An antibody Fv against a clan AA aspartic protease

The surface covered by this antibody fragment spans several strands, a short helix and adjoining loops of a clan AA aspartic protease from Candidatus Gottesmanbacteria. It presents both hydrophobic and charged side chains. All structures and changes in binding described here are predictions, not measurements.

The target sequence is: MIYLSASHHPHAKVHVKFNNTWSTVDCLIDTGFSSGIALPVKYLSLINERAKWRQSFELADGSLVELDVYKLSIRYADKTKIVSAIFSQGKDALLGVEFLDGYSLFLDLKNYKVSLS

The starting Fv is: VH: DVQLQESGPSLVKPSQTLSLTCSVTGDSDFDYEPSWIRKFPGNRLEYMGFVYNDGRTYYNPSLKSRISITRDTSKNQYYLDLNSVTTEDTATYYCANSSLDYWGQGTLVTVSA VL: DIVLTQSPATLSVTPGNSVSLSCRASQSIDFFLHWYQQKSHESPRLLIKYVYVRISGIPSRFSGSGSGTDFTLSINSVETEDFGMYFCQQDKAINRTFGGGTKLEIK

Structure prediction before any mutation:
């Protein structure tokens, strides 16, 4: 499901595979985030996956942080993609360009419409 | 699942090079960036470094003049070379995945004349 | 380097009692603090990641808390299988460092 939040930010509810179970995760769509998904750290306890590599990420203040990168399966509109995933202290999950690649994202803030197809 | 296995000599003489291999099995993807860690007698752990997937390296500054970490992607193997060893390099050497959440069994290397 | 100081160095406990293990960082490491257990002749085992996130398969008697520079691992109702070494580890900096360890032993 795709929608605009009360503050007009685009959101998508996607299914993320945690262990052998698909769970719905409400994600902020973030075209400024290059990886597939960023998840609040609480979700890490639900996975058996091991980190695959470490990568530097630039924060808004220009500083760098090294983060573990995981591979997770995300399902949306009956399609499944394996994407790079990170875990963060943020309370919002983020859906990034690696996931969005291959979809058309339409965002109309004049008429308050959003779609991902 | 991923399996990590350290191998190499158990005894090395001072001034020689300590050379160890980390073999990674159960995953054909080159996304892993194993780290090397050692545990001294007395239970002190020291992070040594790793090699990124793109070939760049990170080394603990305390070791950087003596350490080399390399890989052979065709064999899924990662190599630790520690030059000019002394008895202070006696330790159990581990390889681990990038997050340090899965470790090999470790191999004891004794540096002795 | 970021120094992690663990206390106490040794903690003697009767099984069934609860304990807390301390880890202090020389500077703020935010939530980048992880806990490991190492029993005799075994490799380190990750228990808790990011201060409080228990890894899959770790018993619920283990919990973590803290932030910034002061962190605690709690073990409620210690079992005989819990005796061994416990290490904290930080990865806020690229040069990851470990605490000196706490030995949990039978009283």
């Amino acid at each position: 499901m795709i929608y605009l939040s009360a503050s007009h930010h685009p959101h998508a509810k996607v299914h993320v595979k945690f262990n052998n179970t698909w769970s719905t995760v409400d994600c902020l769509i973030d075209t400024g985030f290059s990886s597939g998904i960023a998840l609040p750290v609480k979700y890490l306890s639900l996975i058996n996956e091991r980190a695959k590599w470490r990568q530097s990420f630039e924060l808004a203040d220009g500083s760098l942080v090294e983060l573990d990168v995981y591979k997770l399966s995300i399902r949306y509109a009956d399609k499944t993609k394996i994407v790079s995933a990170i875990f963060s202290q943020g309370k919002d999950a983020l859906l990034g360009v690696e996931f969005l690649d291959g979809y058309s994202l339409f965002l109309d803030l004049k008429n308050y419409k959003v779609s991902l197809s | 699942d991923v399996q990590l296995q350290e191998s190499g000599p158990s005894l090395v003489k001072p001034s020689q090079t300590l050379s160890l291999t980390c073999s990674v099995t159960g995953d054909s993807d080159f996304d892993y960036e194993p780290s090397w860690i050692r545990k001294f007698p007395g239970n002190r752990l020291e992070y040594m470094g790793f090699v990124y997937n793109d070939g760049r390296t990170y080394y603990n500054p305390s070791l950087k003049s003596r350490i080399s970490i390399t890989r052979d992607t065709s064999k899924n193997q990662y190599y630790l070379d520690l030059n000019s060893v002394t008895t202070e390099d006696t330790a159990t050497y581990y390889c681990a995945n990038s997050s340090l959440d899965y470790w090999g069994q470790g191999t004891l290397v004794t540096v002795s004349a | 380097d970021i120094v992690l100081t663990q206390s106490p160095a040794t903690l003697s406990v009767t099984p069934g009692n609860s304990v807390s293990l301390s880890c202090r960082a020389s500077q703020s490491i935010d939530f980048f603090l992880h806990w490991y257990q190492q029993k005799s002749h075994e490799s380190p085992r990750l228990l808790i990641k990011y201060v409080y996130v228990r890894i899959s398969g770790i018993p619920s008697r283990f919990s973590g808390s803290g932030s910034g520079t002061d962190f605690t691992l709690s073990i409620n109702s210690v079992e005989t299988e819990d005796f061994g070494m416990y290490f904290c580890q930080q990865d806020k900096a690229i040069n990851r460092t470990f605490g000196g360890g706490t030995k949990l032993e039978i009283k």

Binder residues are marked HC (heavy chain) or LC (light chain) and numbered sequentially along each chain. Each design is built on and compared with the template, the best design so far.

The first design combines LC Y50->I and LC R96->D, and is expected to reduce affinity greatly. In the template, LC Y50 lies against target V41 and L44, and LC R96 against target R54 despite their shared charge. The variant cannot be placed reliably, so neither edit can be singled out.

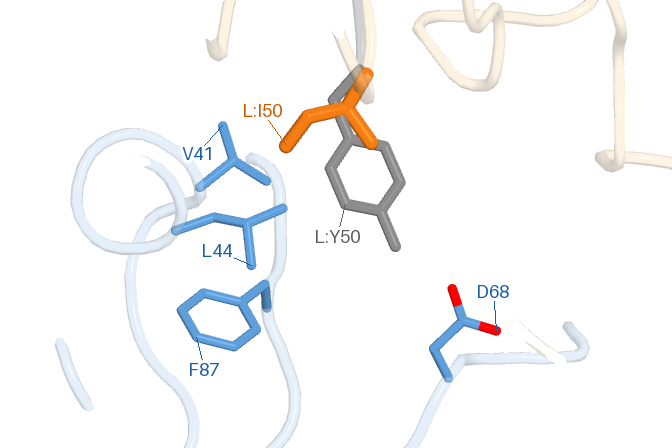
LC Y50->I, laid onto the template's pose near target V41, L44, D68 and F87, with the old side chain gray, the new one orange and target residues blue. Only one of the repeated predictions is pictured each time, with dashes for its possible hydrogen bonds; only those that persist from model to model count as bonds in the text.

HC D101->E with LC R54->F gives a large predicted loss. Originally, HC D101 grazes target R50, A51 and Y70, and LC R54 grazes target S45. These light contacts do not explain the loss, and the variant has no dependable pose.

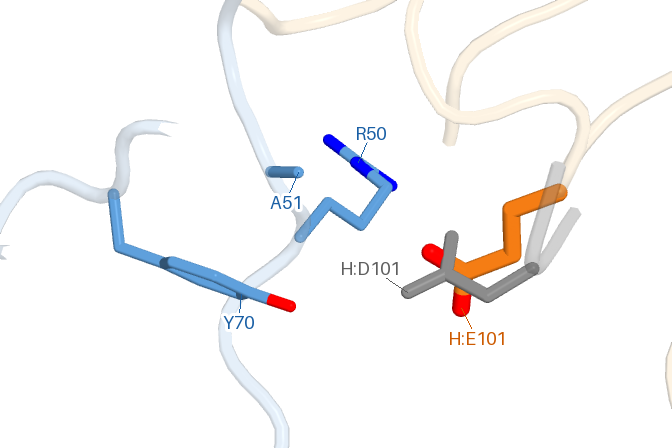
HC D101->E beside target R50, A51 and Y70.

LC S56->P leaves predicted affinity about the same. A hydrogen bond to target N48 gives way to packing against target S45, apparently an even trade. The template keeps serine.

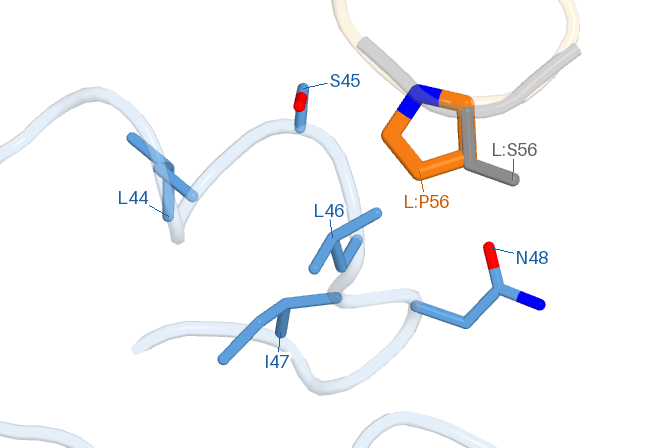
LC S56->P beside target residues L44 through N48.

The design with HC D101->T and HC Y102->F underperforms in silico. Both original residues brush target R50. Removing a negative charge near that arginine may cost something, but the edits come together and the new binding geometry is uncertain.

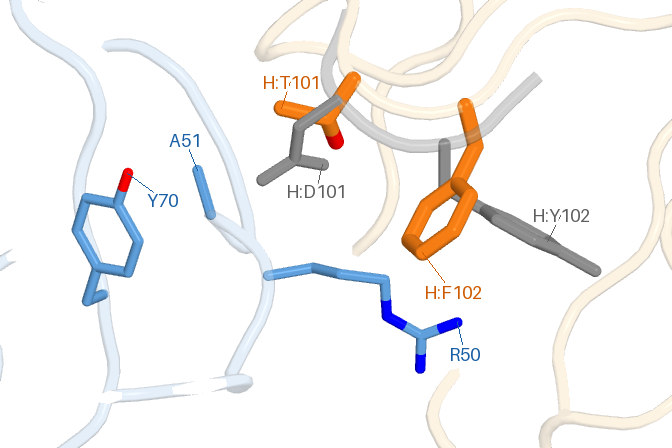
HC D101->T and HC Y102->F near target R50, A51 and Y70.

HC F50->W with LC S56->H is expected to enhance affinity. Tryptophan just reaches target R54 and E66, where phenylalanine has no lasting contact, and histidine rests against target N48 in place of serine's hydrogen bond. Either larger side chain might improve the fit. Both enter the template.

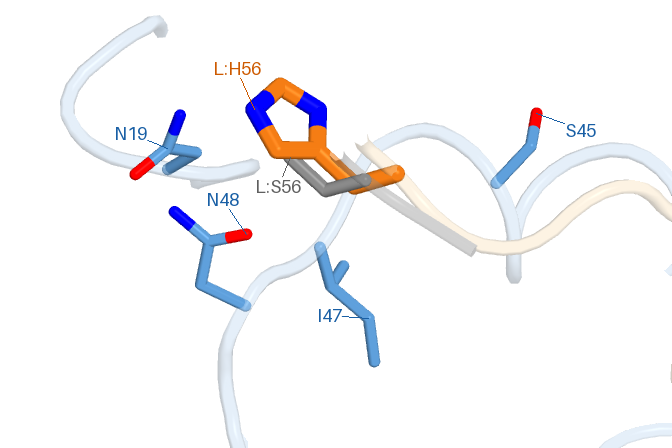
LC S56->H near target N19, S45, I47 and N48.

Pairing LC R54->L with LC D91->Y brings a large predicted loss. In the template, LC R54 only skims target S45, whereas LC D91 forms a salt bridge with target R54, albeit near the like-charged target D68. Replacing that bridge with a bulky ring is a plausible cause, though no reliable pose is available to check it.

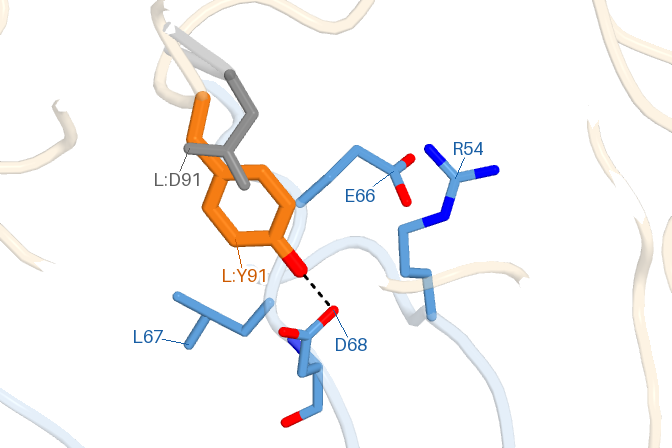
LC D91->Y near target R54, E66, L67 and D68.

LC K92->R outperforms the template in silico and is carried forward. Lysine makes no persistent contact, while arginine hydrogen-bonds to target S63 and the backbone of target L64. Since the charge is unchanged, the benefit probably comes from the guanidinium group's reach and multiple hydrogen-bond donors.

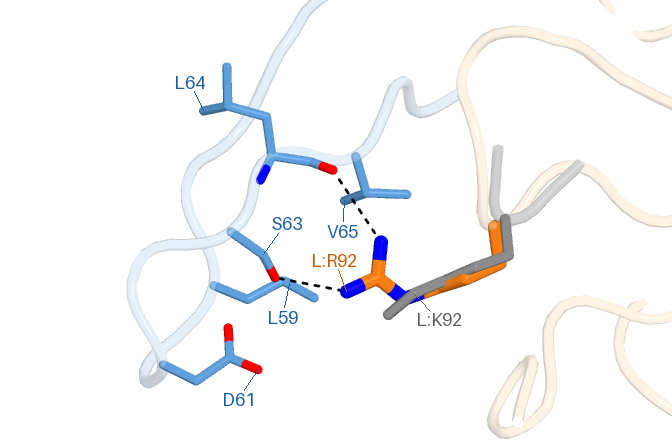
LC K92->R near target L59, D61, S63, L64 and V65.

LC R92->K together with LC R96->L is expected to reduce affinity sharply. Lysine gives up the bonds to target S63 and L64, and leucine fails to keep the contact with target R54. The loss exceeds the earlier gain from LC R92, suggesting that both edits contribute.

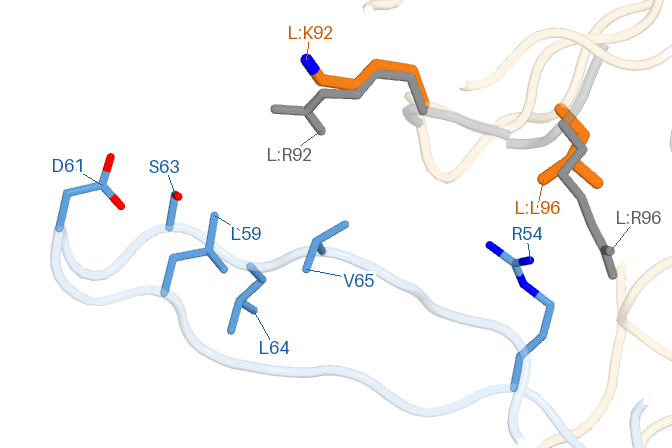
LC R92->K and LC R96->L with target R54, S63 and L64.

For HC E33->S with LC D91->P, the result is a predicted loss. Serine loses glutamate's packing against target W53 and its hydrogen bond to the backbone of target R54. Proline replaces the salt bridge to that arginine with a hydrogen bond from its own backbone. Elsewhere, the bonds from HC Y52 to target E66 and LC R92 to target S63 disappear. New contacts from LC K49 to target Y70 and LC R92 to target V65 apparently do not compensate.

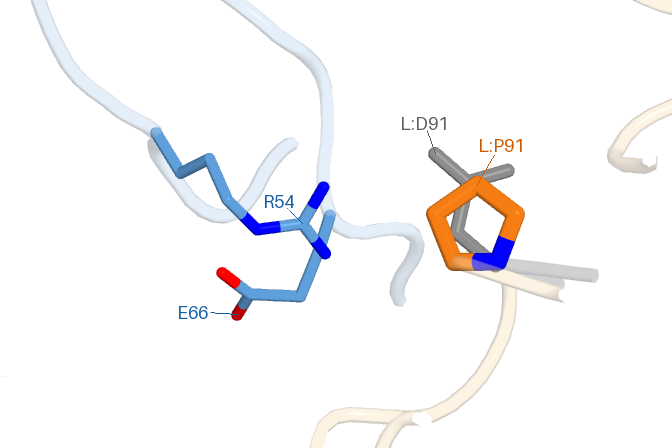
LC D91->P near target R54 and E66.

HC E33->Q yields a predicted gain and joins the template. Glutamine keeps the packing against target W53 and the bond to the backbone of target R54, so the contacts alone do not explain the gain. A neutral amide may be cheaper to bury than a carboxylate that forms no salt bridge.

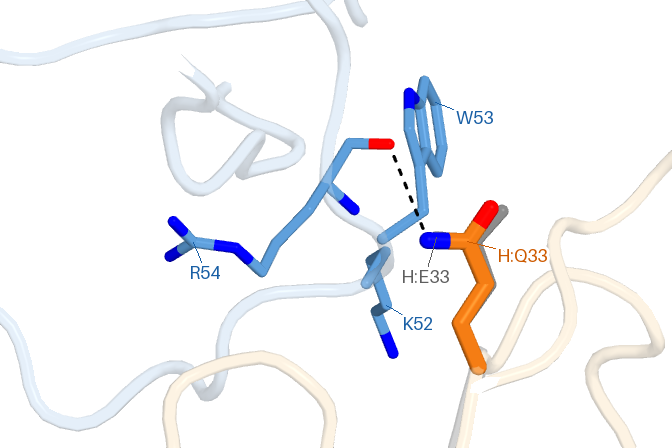
HC E33->Q beside target K52, W53 and R54.

LC R96->E underperforms by a wide margin in silico. Glutamate turns a like-charge pairing with target R54 into a salt bridge, but the packing against that residue is lost, as is the contact of HC D31 with target W53. Arginines can stack through their flat guanidinium groups, and such packing may matter more here than opposite charge. That would also fit the losses in the designs carrying aspartate or leucine at this position.

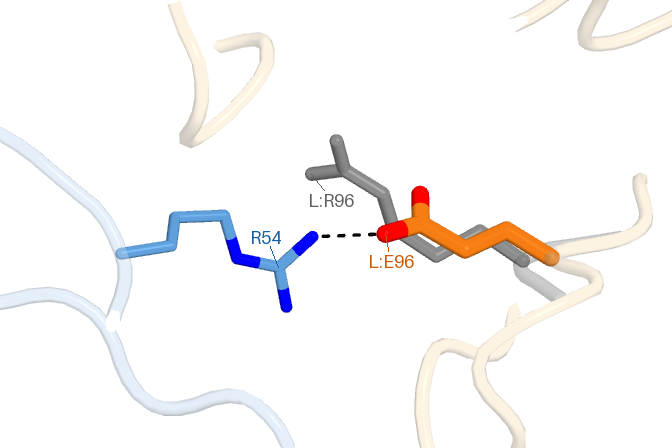
LC R96->E beside target R54.

HC S99->H is expected to reduce affinity greatly. Serine sits against target D68. Histidine retains this contact, adds target A51 and W53, and bonds to the latter's backbone, while LC H56 gains a hydrogen bond to target N48. The added contacts do not account for the outcome; the ring may crowd a space better suited to a small residue.

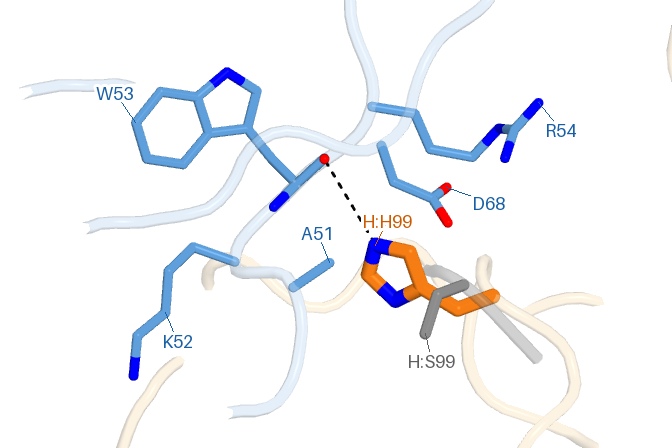
HC S99->H among target A51, K52, W53, R54 and D68.

HC Y52->R with HC Y102->L produces a predicted gain. Arginine exchanges tyrosine's contacts with target E66 for a hydrogen bond to the backbone of target R54, and leucine preserves the packing against target R50. The first heavy-chain loop also adjusts: HC D29 gains a backbone hydrogen bond to target K52, HC D31 shifts from target W53 to K52, and HC Y32 meets target W53. This adjustment may help, although neither edit is tested alone. Both pass into the template.

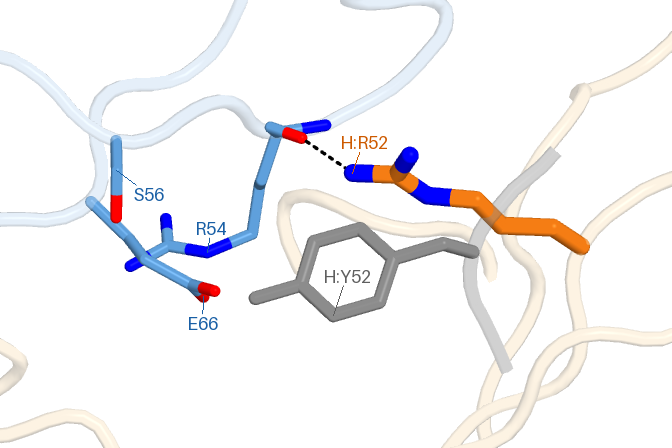
HC Y52->R near target R54, S56 and E66.

LC D30->G is neutral in silico and is not retained. Neither residue holds a lasting contact with the target, which probably explains the tolerance.

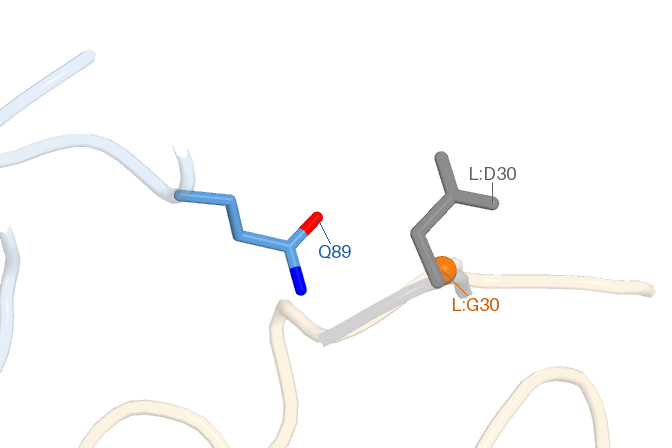
LC D30->G with target Q89.

Combining HC D31->T and LC F32->L is expected to reduce affinity. Close packing fades to a light touch at both sites, against target K52 for threonine and target V65 and L67 for leucine. Target K52 also loses its salt bridge with HC D27 and its hydrogen bond with HC D29. Either loosened patch could be responsible.

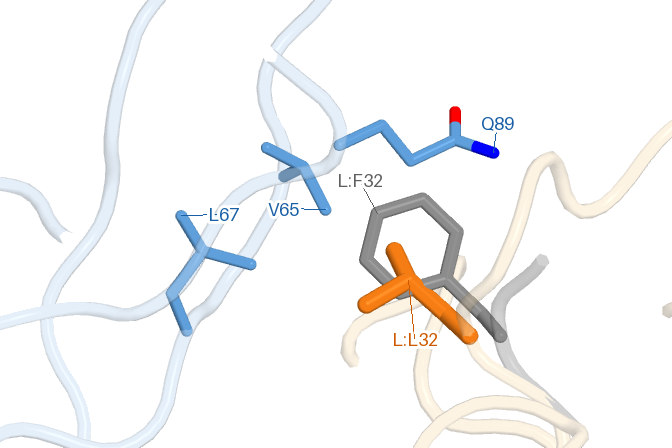
LC F32->L near target V65, L67 and Q89.

With LC I94->L, predicted affinity is essentially unchanged. Both isomers lie against target E66, so their branching seems unimportant. Isoleucine stays.

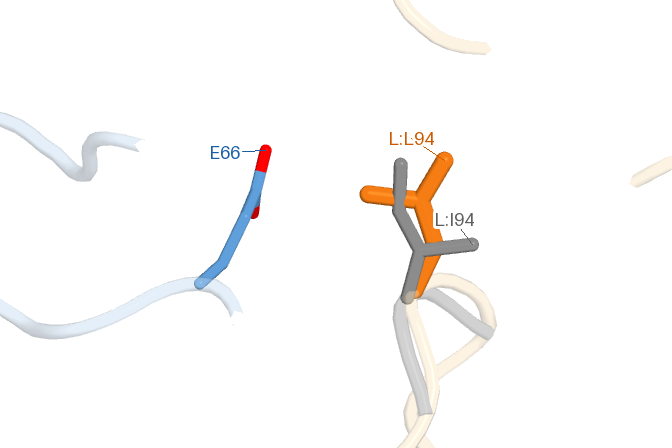
LC I94->L beside target E66.

HC Y58->H with LC I94->L performs on a par with the template in silico, and neither edit is kept. Leucine again meets target E66, while neither heavy-chain ring steadily engages the target.

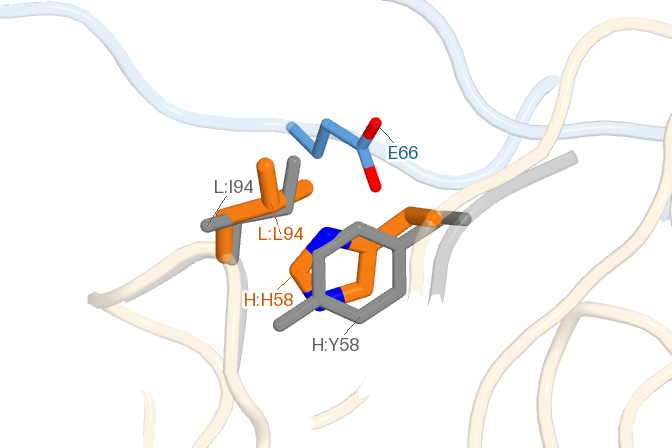
LC I94->L and HC Y58->H with target E66.

The best design overall carries HC E33->Q, HC F50->W, HC Y52->R, HC Y102->L, LC S56->H and LC K92->R. It far outperforms the starting Fv in silico, and its interface is predicted with confidence.

Its sequence is: VH: DVQLQESGPSLVKPSQTLSLTCSVTGDSDFDYQPSWIRKFPGNRLEYMGWVRNDGRTYYNPSLKSRISITRDTSKNQYYLDLNSVTTEDTATYYCANSSLDLWGQGTLVTVSA VL: DIVLTQSPATLSVTPGNSVSLSCRASQSIDFFLHWYQQKSHESPRLLIKYVYVRIHGIPSRFSGSGSGTDFTLSINSVETEDFGMYFCQQDRAINRTFGGGTKLEIK

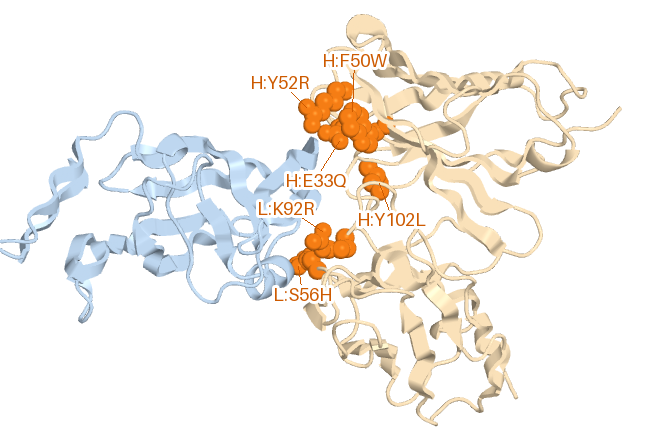
The whole final complex, with the target pale blue, the binder pale orange and side chains that differ from the start as orange spheres.

The predictions favor a binder that surrounds the target strand of K52, W53 and R54. An acid at HC D27 and the neighboring loop hold the lysine, a neutral amide at HC Q33 lies against the tryptophan, and HC Q33 and HC R52 bond to the arginine's backbone. Target R54 also takes an acid at LC D91 and a packing partner at LC R96. Farther out, the favored design has arginine at LC R92 to reach target S63 and L64, and an acid at HC D101 for target R50. Aromatic rings cover the hydrophobic patches, LC Y50 over target V41 and L44, and LC F32 over target V65 and L67, although these rings and the acids at LC D91 and HC D101 are changed only in paired edits.

The clearest changes to avoid are reversing the charge of LC R96 and enlarging HC S99 to histidine. On this surface, a new salt bridge or extra contacts can accompany a large predicted loss, while modest edits that refine a polar group can bring a predicted gain.